# Side-chain swaps in an antibody Fv against a YcfA family protein

Target, a YcfA family protein from Pseudomonadota: MYRVYKRYMNSADLIRELKKAGWMEVRSRGSHHIFRHPDHGHSVTVPHPKKGLGKGLVAAIRKQAGLK

Starting antibody Fv: VH: QVQLQESGPGLVKPSQTLSLTCSFSGFSLSTFLTGVGWIRQPSGKGLEWLAHIYDDDEKFYNPSLKSRLTISKDTSKNQVSLKITSVTAADTAVYFCARLDENKAKFDSWGQGTLVTVSS VL: DIQMTQSTSSLSASVGDRVTITCRASQSIYKFLNWYQQKPGKAVKLLIYWANYLQSGVPSRFSGSGSGTDYTLTISSLQQEDFATYFCQQTYSGAYTFGQGTKLEIK

Folding the sequences together gives this model.
């Protein structure tokens, strides 16, 4: 039960998932890292480094990136 | 609606510094992922990107001109400035400023341009 | 520094024609390629961004395609108002370089 809630709480894990899906980091501005993908008509921004990302933010970033 | 207007000296003597100002309305450089860039076009020639500045004050310069270029912004006045030092006749051009949408990496609204002539 | 080449400096066509303008990058730019239209006396207009996305307010007769180093702008049925110079621009690297332009002239 407790192990289910550890997924995607770390910004590094979310970034790894984005890179596996073909997103490329193009710039960082402070703690915000900007990613682009040629088949998506927008950028995605991830706060990093961050030990814990809120579930709402993770869900929003995944939706922007076309992940489930 | 987004509007940008360039202003400059019209005529500059060789070796002097060219100063340009972009005044804009309908957007702000306090807005996330927003920038303003400068592009020039010598008569009968193509477009040459010079520099751009983002809302977080990060700046990018054309490497072939970088030593002569300075870009800056005044967010409260909705202005972006460009300086080009040690000008020559090769700097004679129409100078444009344009809004940079960083989210999509595009110059999506342009000013009409201002002619600057470098002549003795 | 990524160089952008538009090998055709001028092109003549008639109203109603299908027109294709090409642009080649010196290295792969992964579809980070914009197209702009310039008419005398008018502000430069963005047409296409990221190879194939149509900018809001641009007529659907304009389209873009390509990948890697080779990109095209297509006008499916040329109109009188399409007489202009067209520039490609890469936005993959920080130098944001433009092609030399292709002037489209009406016969």
């Amino acid at each position: 039960m407790y192990r289910v809630y550890k997924r995607y709480m770390n910004s590094a894990d979310l970034i790894r998932e984005l890179k596996k899906a073909g997103w490329m980091e193009v710039r960082s501005r402070g703690s915000h890292h900007i990613f682009r993908h040629p088949d998506h008509g927008h950028s995605v921004t991830v706060p990093h480094p961050k030990k814990g990302l809120g579930k709402g933010l993770v869900a929003a970033i995944r939706k922007q990136a076309g992940l489930k | 609606q987004v509007q940008l207007q360039e202003s400059g000296p019209g005529l500059v003597k060789p070796s002097q510094t060219l100063s340009l100002t972009c005044s804009f309305s309908g957007f702000s450089l306090s807005t996330f992922l927003t920038g303003v860039g400068w592009i020039r076009q010598p008569s009968g020639k193509g477009l040459e990107w010079l520099a751009h500045i983002y809302d977080d004050d990060e700046k990018f310069y054309n490497p072939s001109l970088k030593s002569r270029l300075t870009i800056s912004k005044d967010t409260s006045k909705n202005q972006v400035s460009l300086k080009i030092t040690s000008v020559t006749a090769a700097d004679t051009a129409v100078y444009f400023c344009a809004r940079l949408d960083e989210n999509k990496a595009k110059f999506d609204s342009w000013g009409q341009g201002t002619l600057v002539t470098v002549s003795s | 520094d990524i160089q952008m080449t538009q090998s055709t400096s001028s092109l003549s066509a008639s109203v109603g024609d299908r027109v294709t303008i090409t642009c080649r990058a010196s290295q792969s730019i992964y579809k980070f390629l914009n197209w702009y239209q310039q008419k005398p006396g008018k502000a430069v207009k963005l047409l296409i961004y990221w190879a194939n996305y149509l900018q809001s307010g641009v007529p659907s007769r304009f389209s873009g395609s390509g990948s890697g180093t080779d990109y095209t702008l297509t006008i499916s049925s040329l109109q009188q108002e399409d007489f202009a110079t067209y520039f490609c621009q890469q936005t993959y690297s920080g130098a944001y370089t433009f092609g030399q332009g292709t002037k489209l002239e009406i016969k």

The site spanned target strands carrying Met24, Arg27, Arg29, Ile34, Arg36, Ser43 and Thr45, plus the loop from His37 to His42. Antibody residues are prefixed H: (heavy chain) or L: (light chain), target residues have no prefix, and numbering is sequential along each chain. All structures and changes in binding were computed, and none was checked by experiment.

## Step 1: H:K104L and L:Y30W

In the starting design, H:Lys104 rested against Gly41 and L:Tyr30 against Met24. Under these swaps, predicted binding was worse, so neither was kept. The variant could not be placed reliably on the target, which left the cause open.

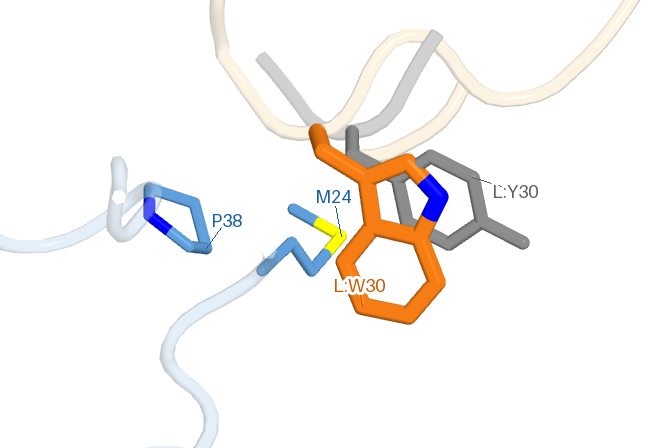
L:Y30W near Met24 and Pro38, with the old side chain gray, the new one orange and target residues blue. Each close-up shows one of several predicted models, with close polar atoms joined by dashes; the text goes by what most predictions agree on, which may be fewer bonds.

## Step 2: H:L33R, L:Y30K and L:Y53N

H:Leu33 touched Ile34, L:Tyr30 touched Met24, and L:Tyr53 hydrogen-bonded to the backbone of Asp39 and Gly41. Compared with the starting design, the swaps were predicted to reduce affinity and were dropped. No dependable pose emerged. An arginine near Ile34 and the positive Arg29 may have been a poor match, though it was not tested alone.

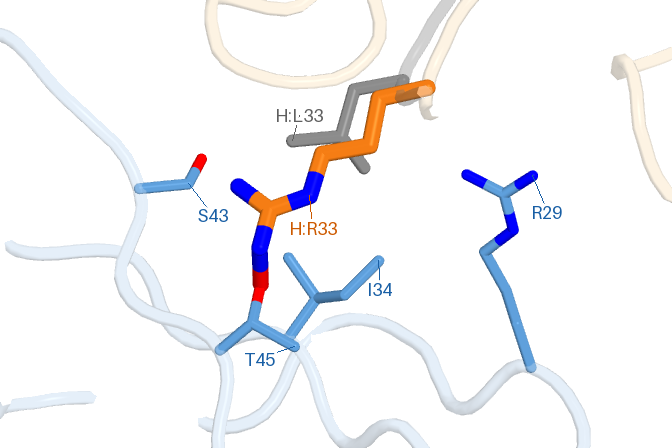
H:L33R with Arg29, Ile34, Ser43 and Thr45.

## Step 3: H:E102W, H:A105W and L:F32D

H:Glu102 formed a salt bridge with Arg27, and its backbone bonded to Arg36. H:Ala105 grazed Arg36, while L:Phe32 lay against Met24, Arg36, His37 and Pro38.

For this variant, binding probably deteriorated, according to the prediction, and the starting design stayed. Its contacts were too uncertain to read. Losing a charge pair, adding bulk and removing an aromatic ring could each have contributed.

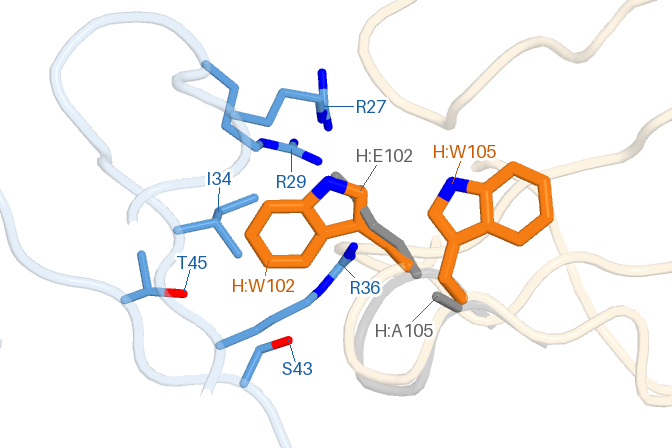
H:E102W and H:A105W laid onto the earlier design's pose, near Arg27, Arg29, Ile34 and Arg36.

## Step 4: H:L33M and L:Y53F

H:Leu33 sat on Ile34, and L:Tyr53 sat on Gly41 while bonding to the loop backbone. With these swaps, modelled binding was better, making this the best design so far.

H:Met33 still met Ile34. L:Phe53 gave up the hydrogen bonds but lay across Asp39, His40 and Gly41. L:Trp50 traded His40 for Pro38, and H:Phe32 lost Thr45. Without its hydroxyl, the ring at L:53 may have settled more closely on the loop, although the methionine could share the credit.

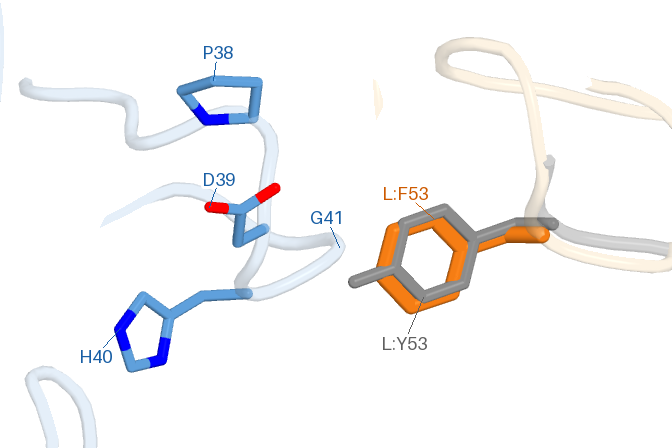
L:Y53F beside the target loop from Pro38 to Gly41.

## Step 5: H:M33G, H:N103G and L:Y30G

H:Met33 contacted Ile34, H:Asn103 hydrogen-bonded with Ser43, and L:Tyr30 contacted Met24. Against the best design so far, the glycines were predicted to lower affinity and were discarded.

Each only brushed the target, although H:Glu102 gained packing against Arg27 and Ile34. Removing the side chains probably cost contact surface and loosened the antibody loops.

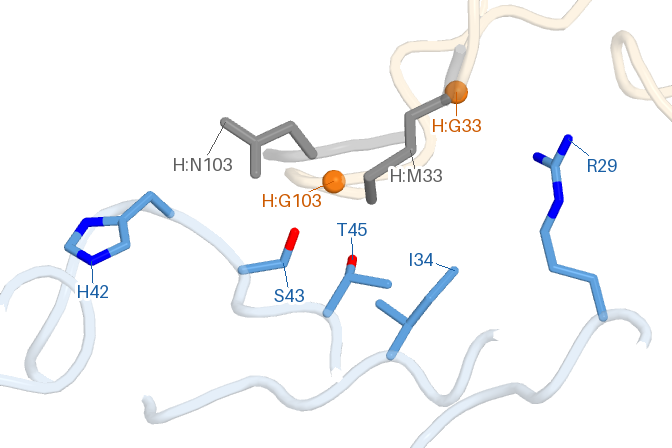
H:N103G and H:M33G with Arg29, Ile34, His42 and Ser43.

## Step 6: H:E58N and L:F53Y

H:Glu58 lay against Arg27 in a salt bridge, and L:Phe53 covered Asp39 to Gly41. For this variant, binding was expected to deteriorate, so the step 4 design stood.

H:Asn58 only skimmed Arg27 and Ser28, L:Tyr53 regained its backbone bonds but packed only against Gly41, and H:Asn103 picked up His42. Either the lost charge or the narrower ring contact might explain the decline.

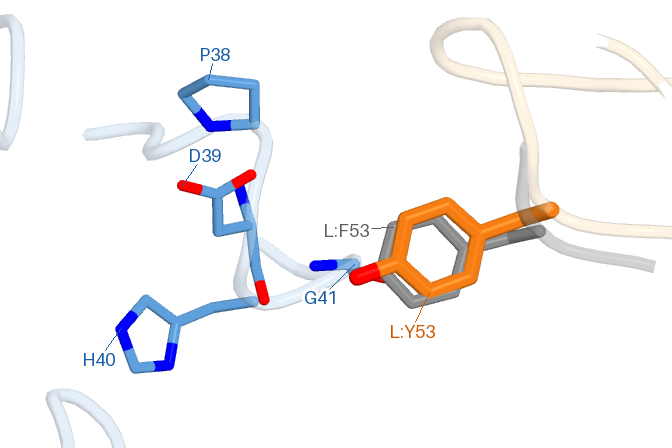
L:F53Y with Pro38, Asp39, His40 and Gly41.

## Step 7: H:F32Y, H:N103D and H:K106R

H:Phe32 leaned on Arg29, H:Asn103 bonded with Ser43, and H:Lys106 had no lasting target contact. Under these swaps, predicted binding was better, and all were carried forward.

H:Tyr32 stayed on Arg29, H:Asp103 kept the Ser43 bonds and added packing against His42, and H:Arg106 found no steady partner. An extra carboxylate plausibly suited this arginine-rich surface, but its share of the gain was not isolated.

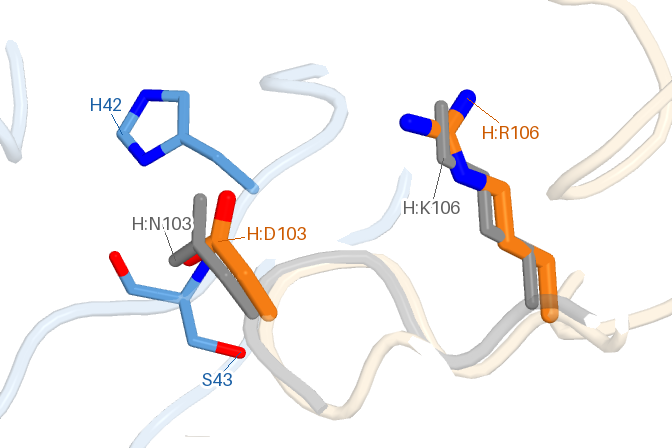
H:N103D and H:K106R, shown with His42 and Ser43.

## Step 8: L:F32I and L:W50Y

L:Phe32 contacted Met24 and Arg36 to Pro38, while L:Trp50 contacted Arg36, Pro38, Gly41 and His42. Relative to the best design so far, the pair was predicted to reduce affinity sharply and was rejected.

L:Ile32 retained only Arg36, and L:Tyr50 met Arg36, His40 and Gly41. Neither held Pro38, suggesting that the larger rings were needed to cover the loop. Aromatic faces often pack well against proline.

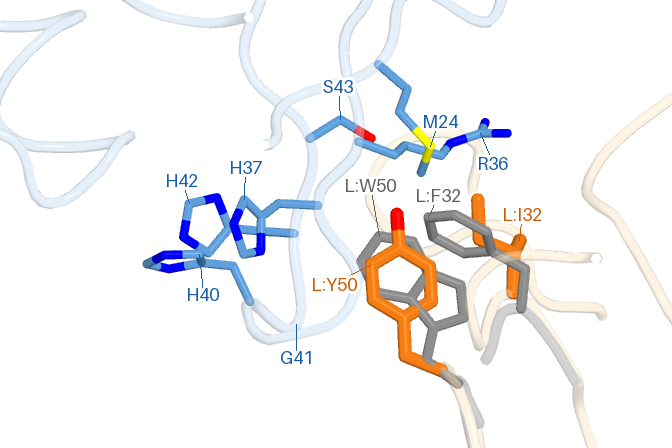
L:W50Y and L:F32I with Met24, Arg36, His37 and His40 to Ser43.

## Step 9: H:E102H and L:T91D

H:Glu102 now bridged both Arg27 and Arg29, with its backbone bonded to Arg36, which L:Thr91 scarcely reached. For this variant, computed binding deteriorated greatly, and the step 7 design remained.

No trustworthy pose was found. Taking a negative charge away from the paired arginines was a likely cost, and partly burying an aspartate at L:91 may have been another.

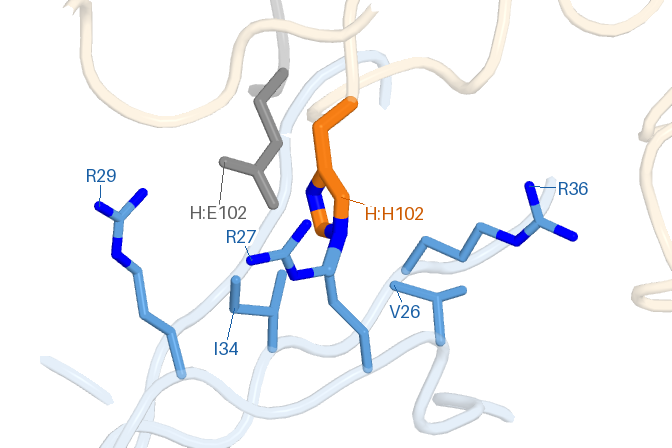
H:E102H among Val26, Arg27, Arg29, Ile34 and Arg36.

## Step 10: L:Y30K and L:G94L

L:Tyr30 rested on Met24, and L:Gly94 made no consistent contact. Under these swaps, modelled binding was better, and both were kept.

L:Lys30 only grazed Met24 and Pro38, but L:Leu94 reached Arg27 and L:Tyr92 gained contact with Met24. The new packing may have outweighed the lost ring. The same lysine had been part of the unsuccessful step 2, a reminder that a group's result need not apply to each member.

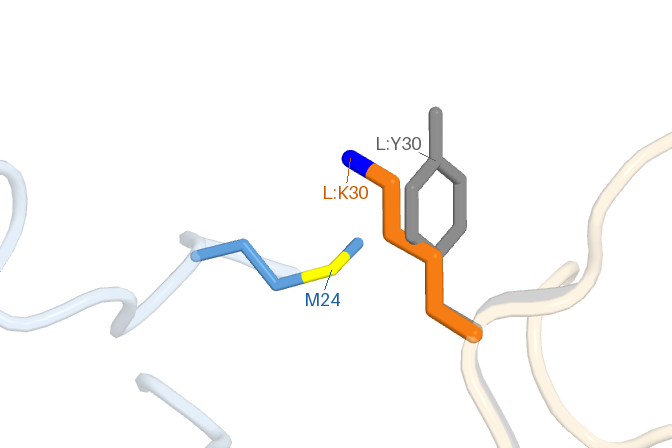
L:Y30K beside Met24.

## Step 11: H:Y54Q and L:W50S

H:Tyr54 lay against Arg27, and L:Trp50 spanned Arg36, Pro38, Gly41 and His42. Compared with the best design so far, the swaps were predicted to weaken affinity and were set aside.

H:Gln54 hardly met Arg27, and L:Ser50 offered just a hydrogen bond to Arg36. Elsewhere, H:Glu102 lost its Arg36 bond, L:Phe53 lost Asp39 and L:Leu94 lost Arg27, while L:Lys30 gained Met24 and L:Tyr49 gained Gly41. Smaller polar groups apparently could not replace the aromatic surfaces.

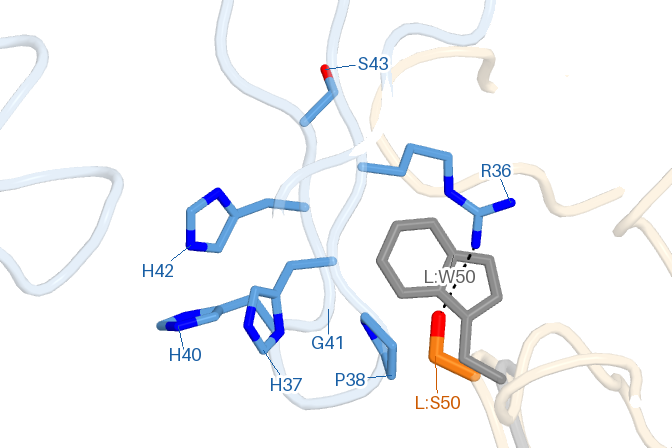
L:W50S with Arg36 to Pro38 and His40 to Ser43.

## Step 12: H:D103N and L:F53Y

H:Asp103 touched His42 and bonded with Ser43, while L:Phe53 lay along Asp39 to Gly41. For this double reversion, binding was expected to decline, so the step 10 design was retained.

H:Asn103 held Ser43 but lost His42. L:Tyr53 bonded to the backbone from Asp39 to Gly41, yet packed only against Gly41. As in step 6, added hydrogen bonds brought no net benefit, perhaps because they merely replaced bonds to water.

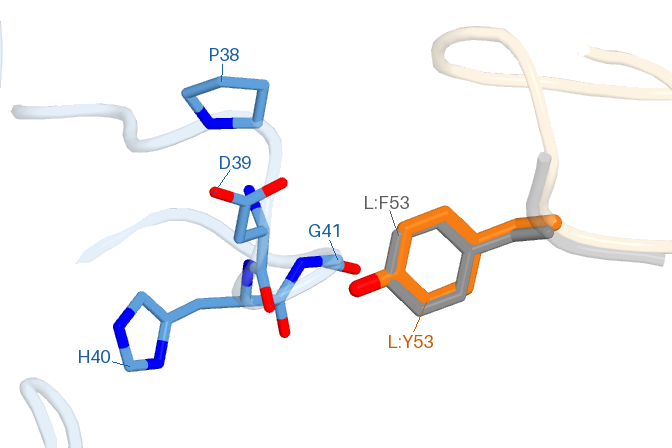
L:F53Y next to Pro38, Asp39, His40 and Gly41.

## Step 13: H:Y32F, L:F32Q and L:F53R

H:Tyr32 touched Arg29 and at this point hydrogen-bonded to Thr45. L:Phe32 and L:Phe53 together covered Met24 and Arg36 to Gly41. Under these swaps, predicted binding was worse, and none was adopted.

H:Phe32 met Arg29 and His32 without the Thr45 bond, L:Gln32 kept only Arg36, and L:Arg53 bonded to the Asp39 backbone. Among other shifts, H:Glu102 lost its Arg29 salt bridge. Reduced aromatic cover of the loop was a likely contributor.

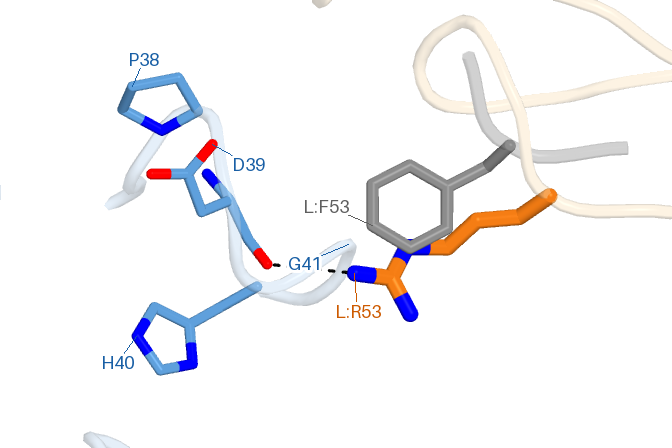
L:F53R beside the loop from Pro38 to Gly41.

## Step 14: H:E58G and L:Y96P

H:Glu58 formed a salt bridge with Arg27, and L:Tyr96 had no stable target contact. Against the best design so far, the swaps were predicted to enhance affinity, and both were carried forward.

H:Gly58 only brushed Arg27, L:Pro96 had no steady partner, and L:Leu94 lost Arg27. Meanwhile H:Met33 gained Arg29, L:Lys30 gained Met24 and L:Trp50 gained His37. Contacts at the swapped positions did not explain the improvement; a change in loop shape was one possibility.

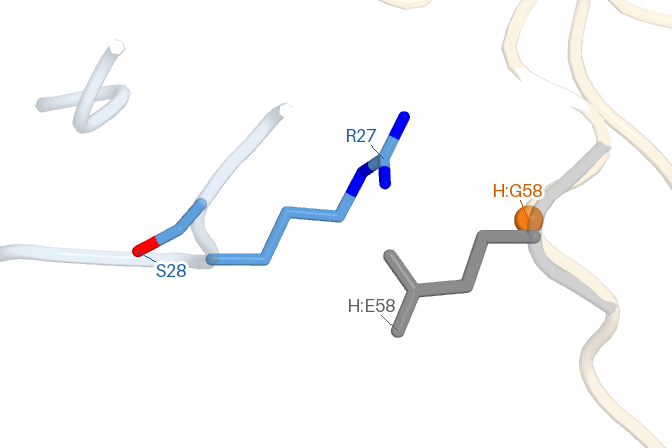
H:E58G near Arg27 and Ser28.

## Step 15: H:D56E and L:F32E

H:Asp56 paired with Arg27 and Arg29, and L:Phe32 sat against Met24 and Arg36 to Pro38. For this variant, computed binding deteriorated severely, and the swaps were dropped.

The complex could not be modelled with confidence. The longer acid at H:56 may have fitted the arginines poorly, and every replacement of L:Phe32 had now accompanied a loss, though always alongside other swaps.

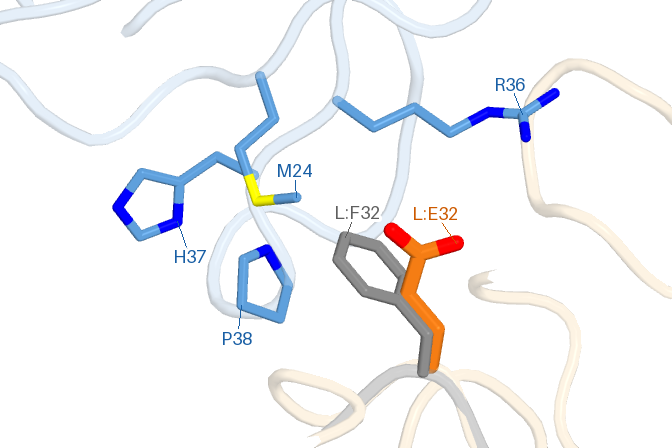
L:F32E laid onto the earlier design's pose, with Met24, Arg36, His37 and Pro38.

## Step 16: H:D103E and L:K31M

H:Asp103 engaged His42 and Ser43, while L:Lys31 touched Pro38 and formed a salt bridge with Asp39. Under these swaps, predicted binding was far worse, leaving the step 14 design in place.

H:Glu103 packed against His42 and Ser43 but lost the side-chain bond to the Ser43 backbone. L:Met31 kept Pro38 without the salt bridge, and L:Trp50 lost His37. Side-chain length at H:103, charge at L:31, or both probably mattered.

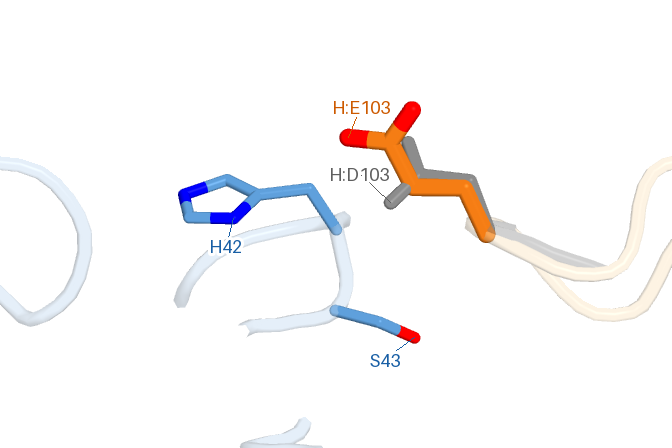
H:D103E with His42 and Ser43.

## Step 17: H:Y32V and H:A105Y

H:Tyr32 leaned on Arg29, and H:Ala105 lay at the edge of Arg36. Compared with the best design so far, the pair was predicted to reduce affinity and was not kept.

H:Val32 scarcely reached Arg29, while H:Tyr105 packed against Arg36. The new contact may have been too little to repay the lost ring, or the added bulk may itself have been unfavorable.

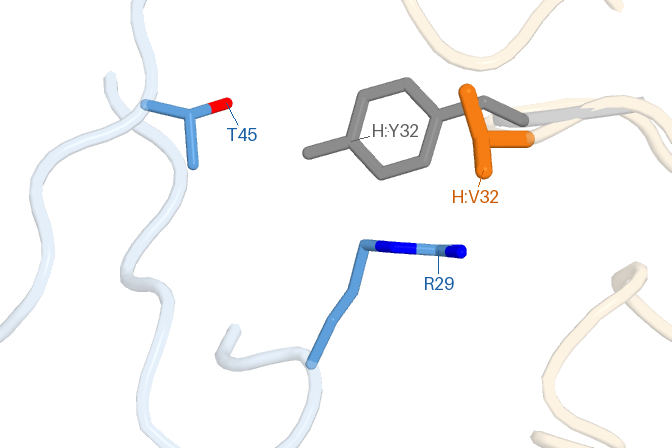
H:Y32V near Arg29 and Thr45.

## Step 18: H:D103N and H:A105L

H:Asp103 contacted His42 and Ser43, and H:Ala105 grazed Arg36. For this variant, binding was expected to deteriorate greatly, and the swaps were discarded.

H:Asn103 again kept the Ser43 bonds and lost His42, while H:Leu105 still only skimmed Arg36. These small changes did not account for so large a drop. Lost charge and crowding within the antibody loop were possible causes.

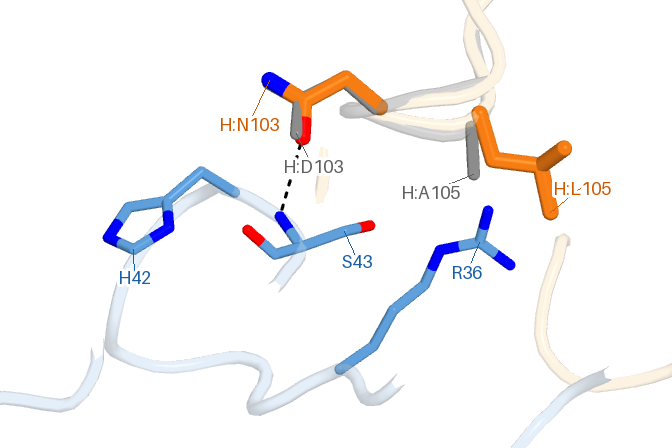
H:D103N and H:A105L with Arg36, His42 and Ser43.

## The resulting design

The step 14 design was the best overall, with a confidently modelled interface and far better predicted binding than the start. It carried H:F32Y, H:L33M, H:E58G, H:N103D, H:K106R, L:Y30K, L:Y53F, L:G94L and L:Y96P.

Final sequence: VH: QVQLQESGPGLVKPSQTLSLTCSFSGFSLSTYMTGVGWIRQPSGKGLEWLAHIYDDDGKFYNPSLKSRLTISKDTSKNQVSLKITSVTAADTAVYFCARLDEDKARFDSWGQGTLVTVSS VL: DIQMTQSTSSLSASVGDRVTITCRASQSIKKFLNWYQQKPGKAVKLLIYWANFLQSGVPSRFSGSGSGTDYTLTISSLQQEDFATYFCQQTYSLAPTFGQGTKLEIK

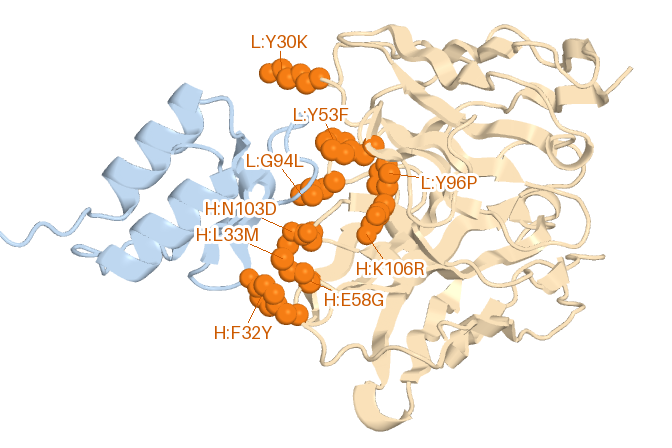
The whole final complex, with the target pale blue, the antibody pale orange and side chains that differ from the start as orange spheres.

## What this target wants from a binder

Because swaps always came in groups, preferences at single positions remained inferences. Around Arg27 and Arg29, the predictions favored acids at H:55, H:56 and H:102, flanked by aromatic rings at H:32, H:54 and H:60, with methionine at H:33 reaching Ile34. The salt bridge from H:58 was dispensable, at least with glycine there and proline at L:96. At His42 and Ser43, designs with aspartate at H:103 fared better than those with asparagine or glutamate.

Across Met24 and the stretch from Arg36 to His42, the predictions favored broad aromatic cover from L:Phe32, L:Trp50 and L:Phe53, with L:Lys31 pairing with Asp39. They argued against shrinking those rings or trading their packing for hydrogen bonds, removing the acid at H:102, enlarging H:Ala105, and stripping several contact residues to glycine at once.